A phenylalanine on a helix, with a leucine beside it, is the landmark of this site on the polymerase nucleotidyl transferase domain-containing protein from an Actinomycetes bacterium.

Target sequence: MGLRRQPRRLGRLSGPVGRRVRRHRHDLVAAAADHRVKNLRMFGSVARGEDRPDSDVDPLADLPPGLSLFGLGKVEAELEAILGSRVDLIPAGDLKPGARARAERDLVAL

Starting minibinder, 65 residues: MDIEMEIRIRREGNDLEFEARFRRLRDDDPFERVMFGRTPGDSAAILAEFRPLAERYAEKLARYF

Backbone model:
């Protein structure tokens, strides 16, 4: 259960897309949970408040076993509809160690 | 993008099964990933839906993996 991790800094999501993520936080988490996608986390420029109004969103998440590309596409489309930005879910379990270490420095749990 | 993608489609009963194989053939950073899908429908409509999803996933692999 990734929701038990404390966020590093809740005040980060301060850019224009980050504020939309913060505003819709509950809806995003609920929609993901409906698809058994858990532990949504922001990282990178959106987490740091360095995003632009047209920035894509690439959240980390724990995907359920056996989620197909069709299933992944459905979740992303639903999150995009809520957020108004392109959403590319990144499976946390598949990150290489170097990429994982970089992402972990900026994590903001939802 | 340096990710090679191969899609195979097989009919299994009333469903179509998809296998998308993603491959980076580099001596210094090779890998292989296989993703599956299963859905009812005809092959033309399903391929039109599946291909953009597979391409999008390949972009993630190139960027983050």
């Amino acid at each position: 259960m990734g929701l038990r991790r404390q966020p590093r800094r809740l005040g980060r999501l301060s850019g224009p897309v980050g504020r939309r993520v913060r505003r819709h936080r509950h809806d995003l988490v609920a929609a993901a949970a409906d698809h058994r996608v858990k532990n949504l986390r922001m990282f990178g420029s959106v987490a740091r408040g360095e995003d632009r109004p047209d920035s894509d969103v690439d959240p980390l998440a724990d995907l359920p076993p056996g989620l197909s590309l069709f299933g992944l596409g459905k979740v992303e489309a639903e999150l995009e509809a809520i957020l108004g930005s392109r959403v590319d879910l990144i499976p946390a379990g598949d990150l290489k160690p170097g990429a994982r270490a970089r992402a972990e420095r900026d994590l903001v749990a939802l | 993008m340096d990710i090679e993608m191969e899609i195979r489609i097989r009919r299994e009963g009333n469903d179509l099964e998809f296998e998308a194989r993603f491959r980076r053939l580099r001596d210094d950073d090779p890998f292989e990933r296989v993703m599956f899908g299963r859905t009812p429908g005809d092959s033309a409509a399903i391929l039109a839906e599946f291909r953009p999803l597979a391409e999008r996933y390949a972009e993630k692999l190139a960027r983050y993996f």

The binder surrounds that residue, the target's Phe70, with side chains from its sheet and helix. The binder's helix then runs past the target's acidic Glu76, Glu80 and Asp88 and ends near its Phe43 and Ile90. All structures here are computed rather than measured, and every effect on binding reflects how a structure prediction model judges the interface.

## Round 1: position 36

Phe36→Leu, in the binder's third strand, leaves predicted binding about the same. Either side chain only grazes the target's Ser68 and Leu69, so there is probably little to gain or lose. The starting design stays.

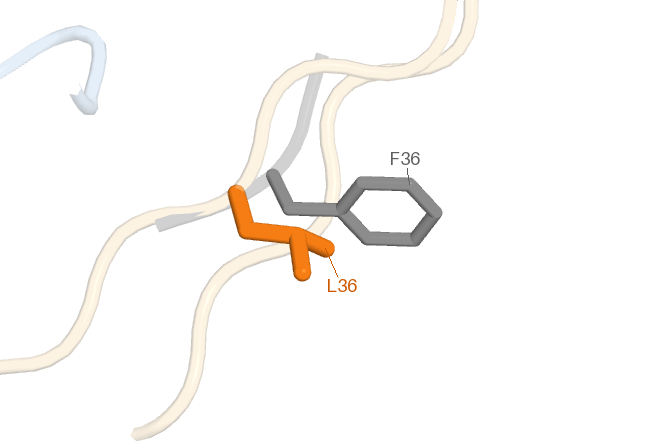
Phe36→Leu, with the old side chain gray and the new one orange; target residues, blue in close-ups, are too distant to appear here. Here and below, any dashes link polar atoms that lie close in one sampled model; only those that persist from model to model count as bonds in the text.

## Round 2: positions 50, 53 and 65

With Phe50→Gln, Leu53→Ile and Phe65→Leu, the design scores below the start and is dropped. The binder's Phe50 and Leu53 normally cover the target's Leu69 and Phe70, while its Phe65 rests on target Asp94 and Leu95. The variant cannot be placed reliably. A polar glutamine may suit the hydrophobic patch poorly, but the replacements are not separated.

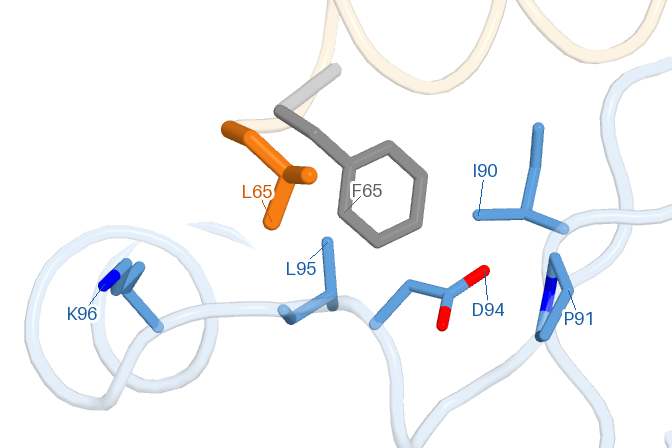
Phe65→Leu, with target Ile90, Pro91, Asp94, Leu95 and Lys96.

## Round 3: positions 24 and 50

Arg24→Glu with Phe50→Arg is computed to be unfavorable and is not kept. Glutamate could in principle relieve repulsion with the target's Lys96, but arginine brings a charge to the position covering target Leu69 and Phe70. That cost may dominate, though there is no dependable structure to check.

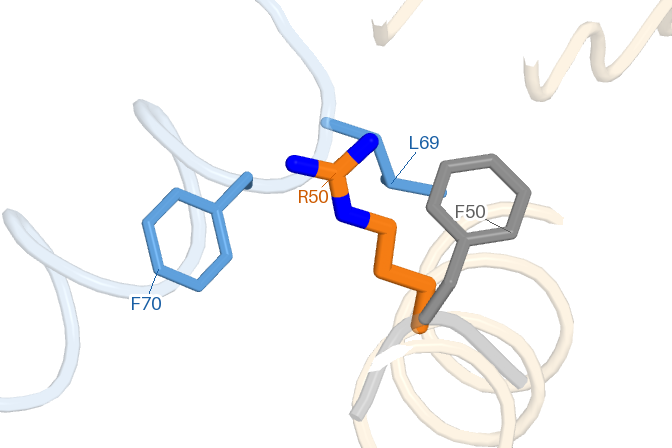
Phe50→Arg, with target Leu69 and Phe70.

## Round 4: position 57

Tyr57→Arg is expected to reduce affinity, so tyrosine stays. Its ring lies against the target's Leu69 and Leu72. The variant's placement is uncertain, but those leucines would plausibly make poor neighbors for a charged group.

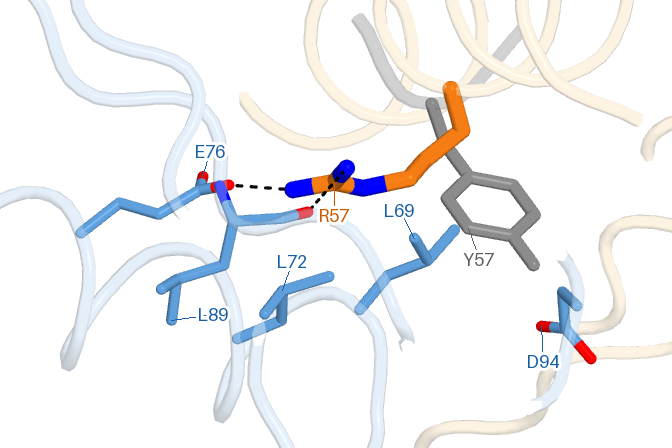
Tyr57→Arg, with target Leu69, Leu72, Glu76, Leu89 and Asp94.

## Round 5: positions 56 and 57

After Arg56→Gln and Tyr57→Phe, predicted binding is far weaker, and neither is kept. The binder's Arg56 forms salt bridges with the target's Glu76, Glu80 and Asp88 and a hydrogen bond to its Val87 backbone. No reliable complex emerges. Neutral glutamine cannot make those bridges, a likely cause, although losing the tyrosine hydroxyl may contribute.

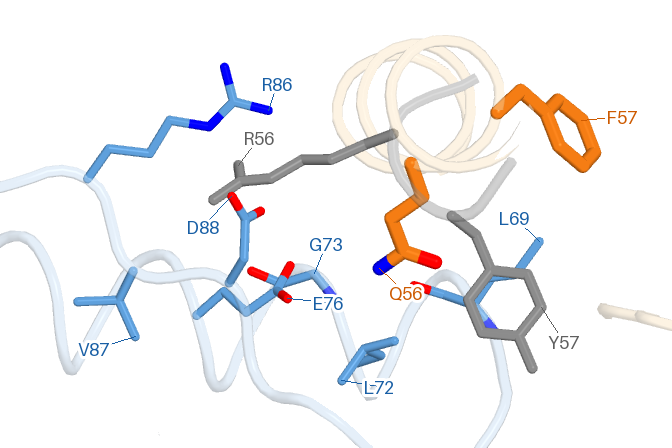
Arg56→Gln and Tyr57→Phe laid onto the earlier pose, with target residues including Leu69, Leu72, Glu76 and Asp88.

## Round 6: positions 29 and 59

Asp29→Tyr with Glu59→Arg scores about level with the start, which stays. Tyrosine trades a salt bridge to the target's Lys96 for packing against that lysine and the adjacent Pro97. Arginine turns a bridge to target Arg86 into a meeting of like charges, and binder Arg56 stops leaning on that residue. Either these bridges matter little or the new packing compensates.

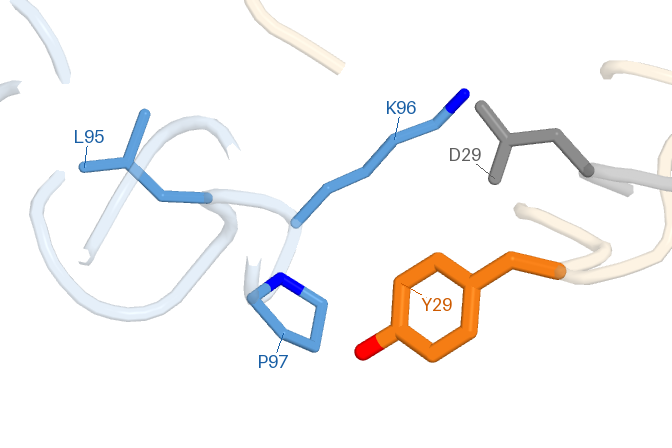
Asp29→Tyr, the old binder laid onto the new pose, with target Leu95, Lys96 and Pro97.

## Round 7: positions 56 and 60

The design with Arg56→Met and Lys60→Arg is expected to be a much weaker binder and is discarded. Both original residues pair with the target's Glu76, and the variant has no trustworthy placement. A positive charge at binder position 60 apparently cannot make up for removing the one at 56.

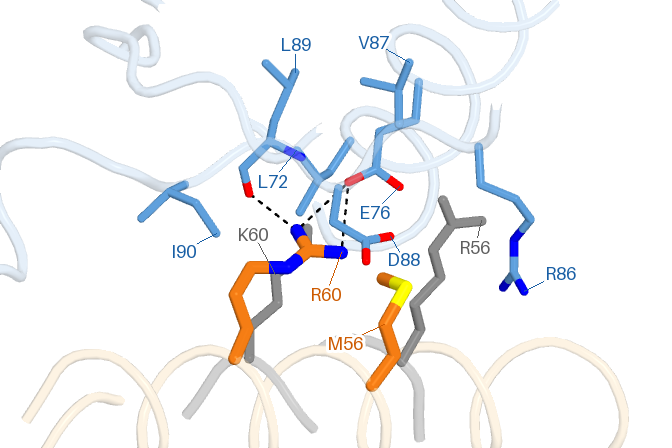
Lys60→Arg and Arg56→Met, with target residues including Glu76, Arg86, Asp88 and Ile90.

## Round 8: positions 60 and 64

Lys60→Ile and Tyr64→Phe are together computed to be roughly neutral and are not adopted. Isoleucine still touches the target's Asp88 and Ile90, but gives up the salt bridge to its Glu76 and the hydrogen bond to its Leu89 backbone. Phenylalanine keeps the ring's packing without the hydrogen bond to target Asp58. These polar links may be dispensable, or offset by binder Phe65 newly reaching target Pro91.

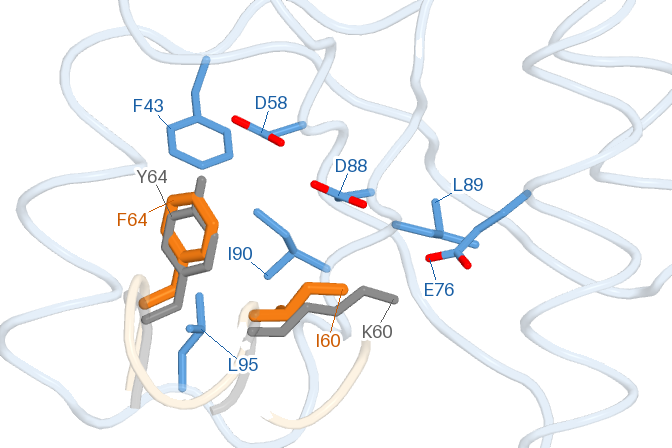
Tyr64→Phe and Lys60→Ile, with target residues including Phe43, Asp58, Glu76, Asp88 and Ile90.

## Round 9: position 35

Met35→Trp is expected to enhance affinity and gives the best design so far. Methionine reaches only the target's Leu69, whereas tryptophan spreads across its Ser68, Leu69, Leu72 and Pro91. The broad indole probably covers this largely nonpolar surface better. That seems to outweigh binder Tyr57 leaving target Leu72 and binder Lys60 losing its hydrogen bond to target Leu89.

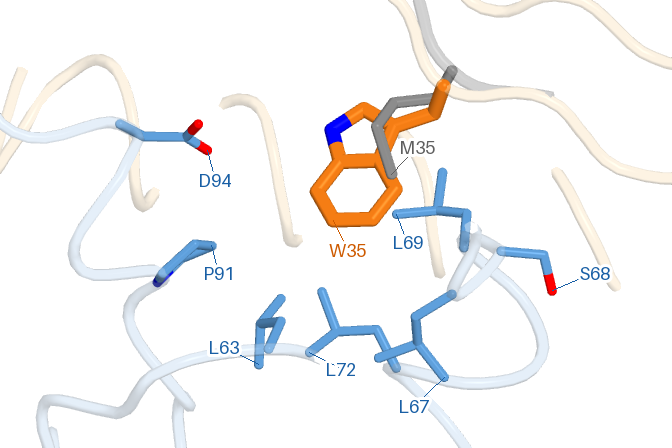
Met35→Trp, with target residues including Ser68, Leu69, Leu72 and Pro91.

## Round 10: positions 36, 52 and 64

Adding Phe36→Arg, Pro52→Ala and Tyr64→Phe makes predicted binding stronger, and all are carried forward. Arginine only skims target residues 66 to 68, and phenylalanine again keeps the packing on target Phe43, Asp58 and Ile90 without the hydrogen bond. Binder position 52 makes no lasting contact either way, but removing proline may regularize the helix, whose Lys60 regains its bond to target Leu89. No single replacement can be credited.

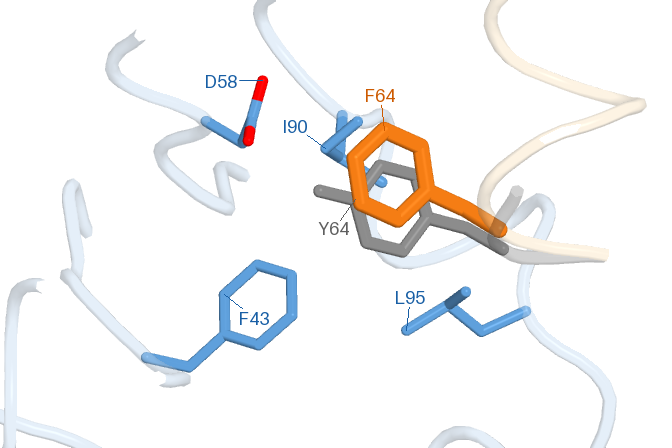
Tyr64→Phe, with target Phe43, Asp58, Ile90 and Leu95.

## Round 11: positions 31 and 57

Phe31→Trp with Tyr57→Arg scores far below the best design so far and is dropped. Beforehand, binder Phe31 just brushes the target's Asp94, while binder Tyr57 hydrogen-bonds to that aspartate and lies against target Leu69. The new arrangement is unclear. Round 4 makes arginine the likelier cause, though tryptophan may add to it.

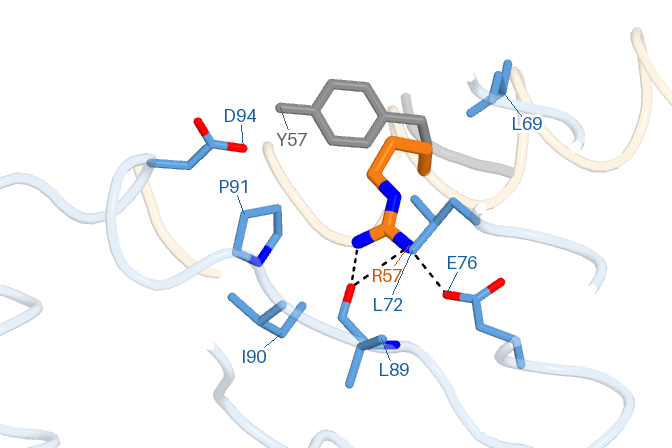
Tyr57→Arg, with target residues including Leu69, Leu72, Pro91 and Asp94.

## Round 12: positions 31 and 53

Phe31→Met and Leu53→Ile together weaken predicted binding and are left behind. Methionine loses the faint contact with target Asp94, while isoleucine keeps the target's Leu69 and Phe70 and adds its Gly73. Elsewhere, binder Arg56 loses its bridge to target Glu76, and binder Trp35 comes away from target Leu63. A β-branched side chain might shift how the helix sits.

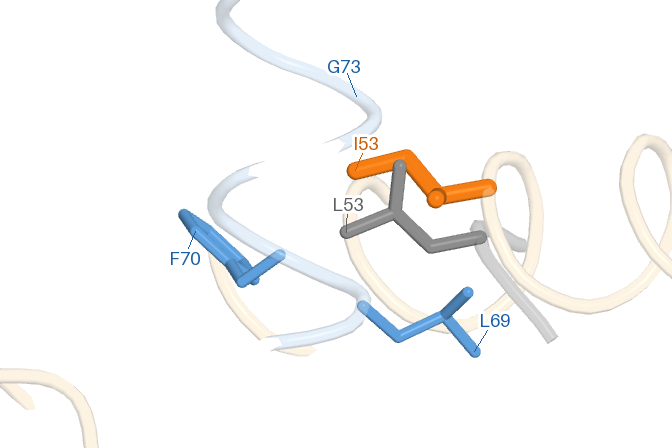
Leu53→Ile, with target Leu69, Phe70 and Gly73.

## Round 13: positions 40 and 47

Pro40→Asp with Leu47→Ile is computed to be favorable, and both are kept. Neither position touches the target consistently, before or after. The binder's Ile46 now settles against target Phe70, suggesting an indirect adjustment, but the contacts offer no firm explanation.

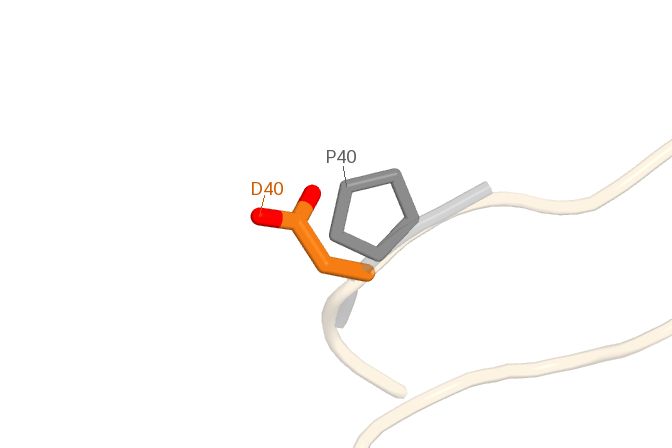
Pro40→Asp, with no target residue near enough to draw.

## Round 14: positions 46 and 63

With Ile46→Ser and Arg63→Lys, the design scores above the best so far and takes its place. Serine gives up most of the contact with target Phe70, and lysine keeps the bridge to target Asp58 but not Asp88. The binder's Trp35 and Tyr57 also lose packing on target Leu67 and Leu69, respectively. However, binder Arg36 gains a main-chain hydrogen bond with the backbone of target Leu69, so a better-seated strand may explain the gain.

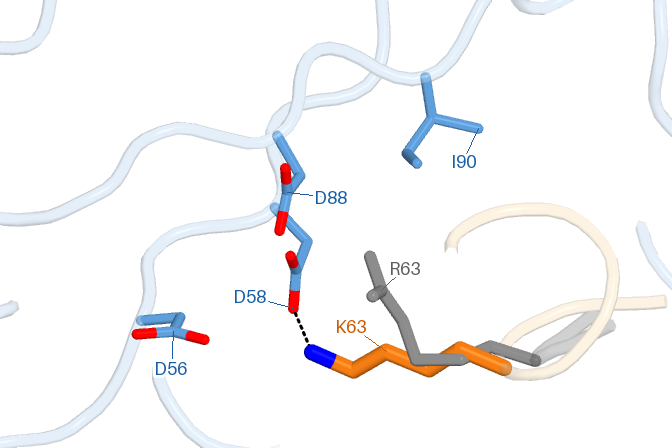
Arg63→Lys, with target Asp56, Asp58, Asp88 and Ile90.

## Round 15: positions 31 and 49

Phe31→Leu and Glu49→Leu leave expected affinity essentially unchanged and are not retained. The binder's Leu31 makes fuller contact with target Lys96, and its Leu49 lies against target Phe70 as glutamate does. Glutamate's methylene groups may already supply the packing needed there.

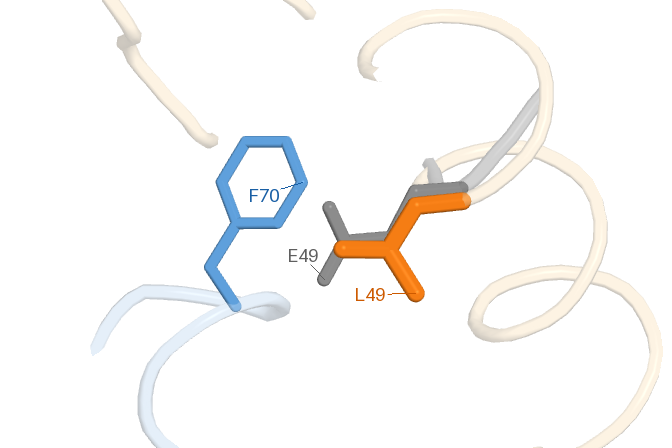
Glu49→Leu, with target Phe70.

## Round 16: positions 50 and 65

Phe50→Met with Phe65→Asn is expected to make a weaker binder, so both rings stay. Methionine still touches the target's Leu69 and Phe70. Asparagine keeps contact with target Leu95 and hydrogen-bonds to the backbone of the flanking Asp94 and Lys96. Other contacts appear too, but the main-chain bond from binder Arg36 is lost. The additions apparently fail to repay that bond and the missing aromatic surface.

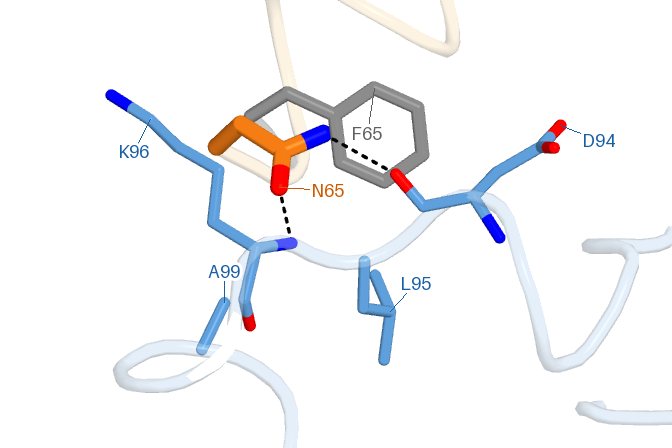
Phe65→Asn, with target Asp94, Leu95, Lys96 and Ala99.

## Round 17: positions 50 and 56

Phe50→Tyr and Arg56→Pro are computed to be strongly unfavorable as a pair and are discarded. Tyrosine preserves the packing on target Leu69 and Phe70, whereas proline abandons all of arginine's contacts and may distort the helix. The main-chain bond from binder Arg36 also disappears. Proline is the likelier cause, though it is not tested alone.

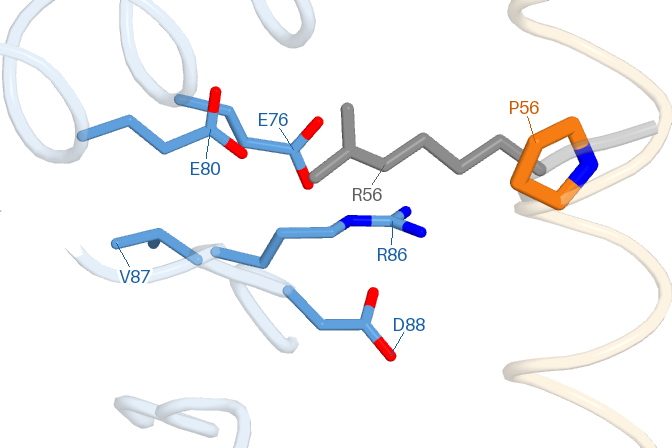
Arg56→Pro, with target Glu76, Glu80, Arg86, Val87 and Asp88.

## Round 18: position 50

Phe50→Ala alone makes predicted binding far weaker and is not kept. Alanine no longer reaches the target's Leu69 and scarcely meets its Phe70. Binder Arg36 loses its main-chain bond, and binder Phe65 moves from target Asp94 and Leu95 to Lys96. Removing the ring probably leaves a gap that unsettles the wider interface.

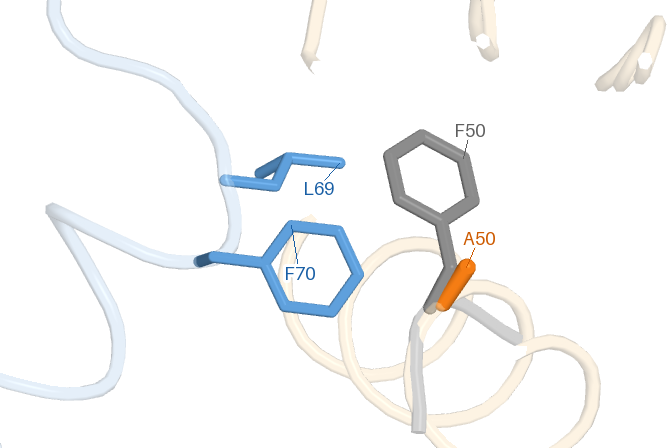
Phe50→Ala, with target Leu69 and Phe70.

## What this target wants

The best design overall comes from round 14 and scores far above the start, with a confidently predicted interface. It carries Met35→Trp, Phe36→Arg, Pro40→Asp, Ile46→Ser, Leu47→Ile, Pro52→Ala, Arg63→Lys and Tyr64→Phe.

Final sequence: MDIEMEIRIRREGNDLEFEARFRRLRDDDPFERVWRGRTDGDSAASIAEFRALAERYAEKLAKFF

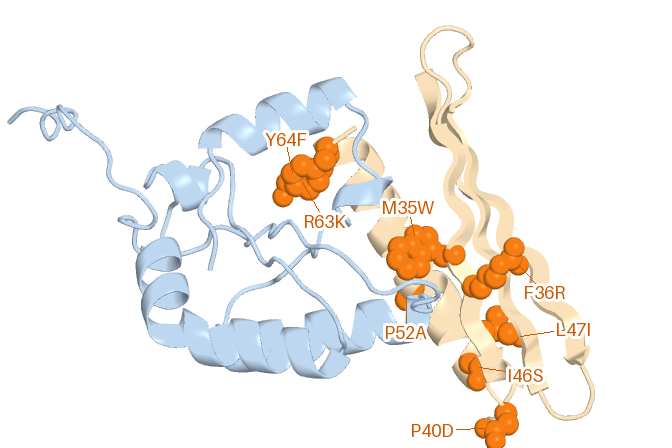
The whole final complex, with the target pale blue, the binder pale orange and side chains that differ from the start as orange spheres.

The predictions favor large hydrophobic side chains around the target's Leu69 and Phe70. The binder's Trp35 and Phe50 are each supported by a single replacement, and its Leu53 packs alongside. They also favor arginine at binder position 56, facing the target's Glu76, Glu80 and Asp88. Every variant lacking it scores far lower, although each carries another change.

Further along the binder, the favored design has tyrosine at 57, lysines at 60 and 63 near target carboxylates, and aromatic rings at 64 and 65, with no apparent need for a hydroxyl at 64. Positions 29, 36, 49, 59 and 60 seem more tolerant, and removing the prolines at 40 and 52 accompanies predicted gains. The predictions argue against a small or charged residue at 50, arginine at 57, and giving up the positive charge at 56.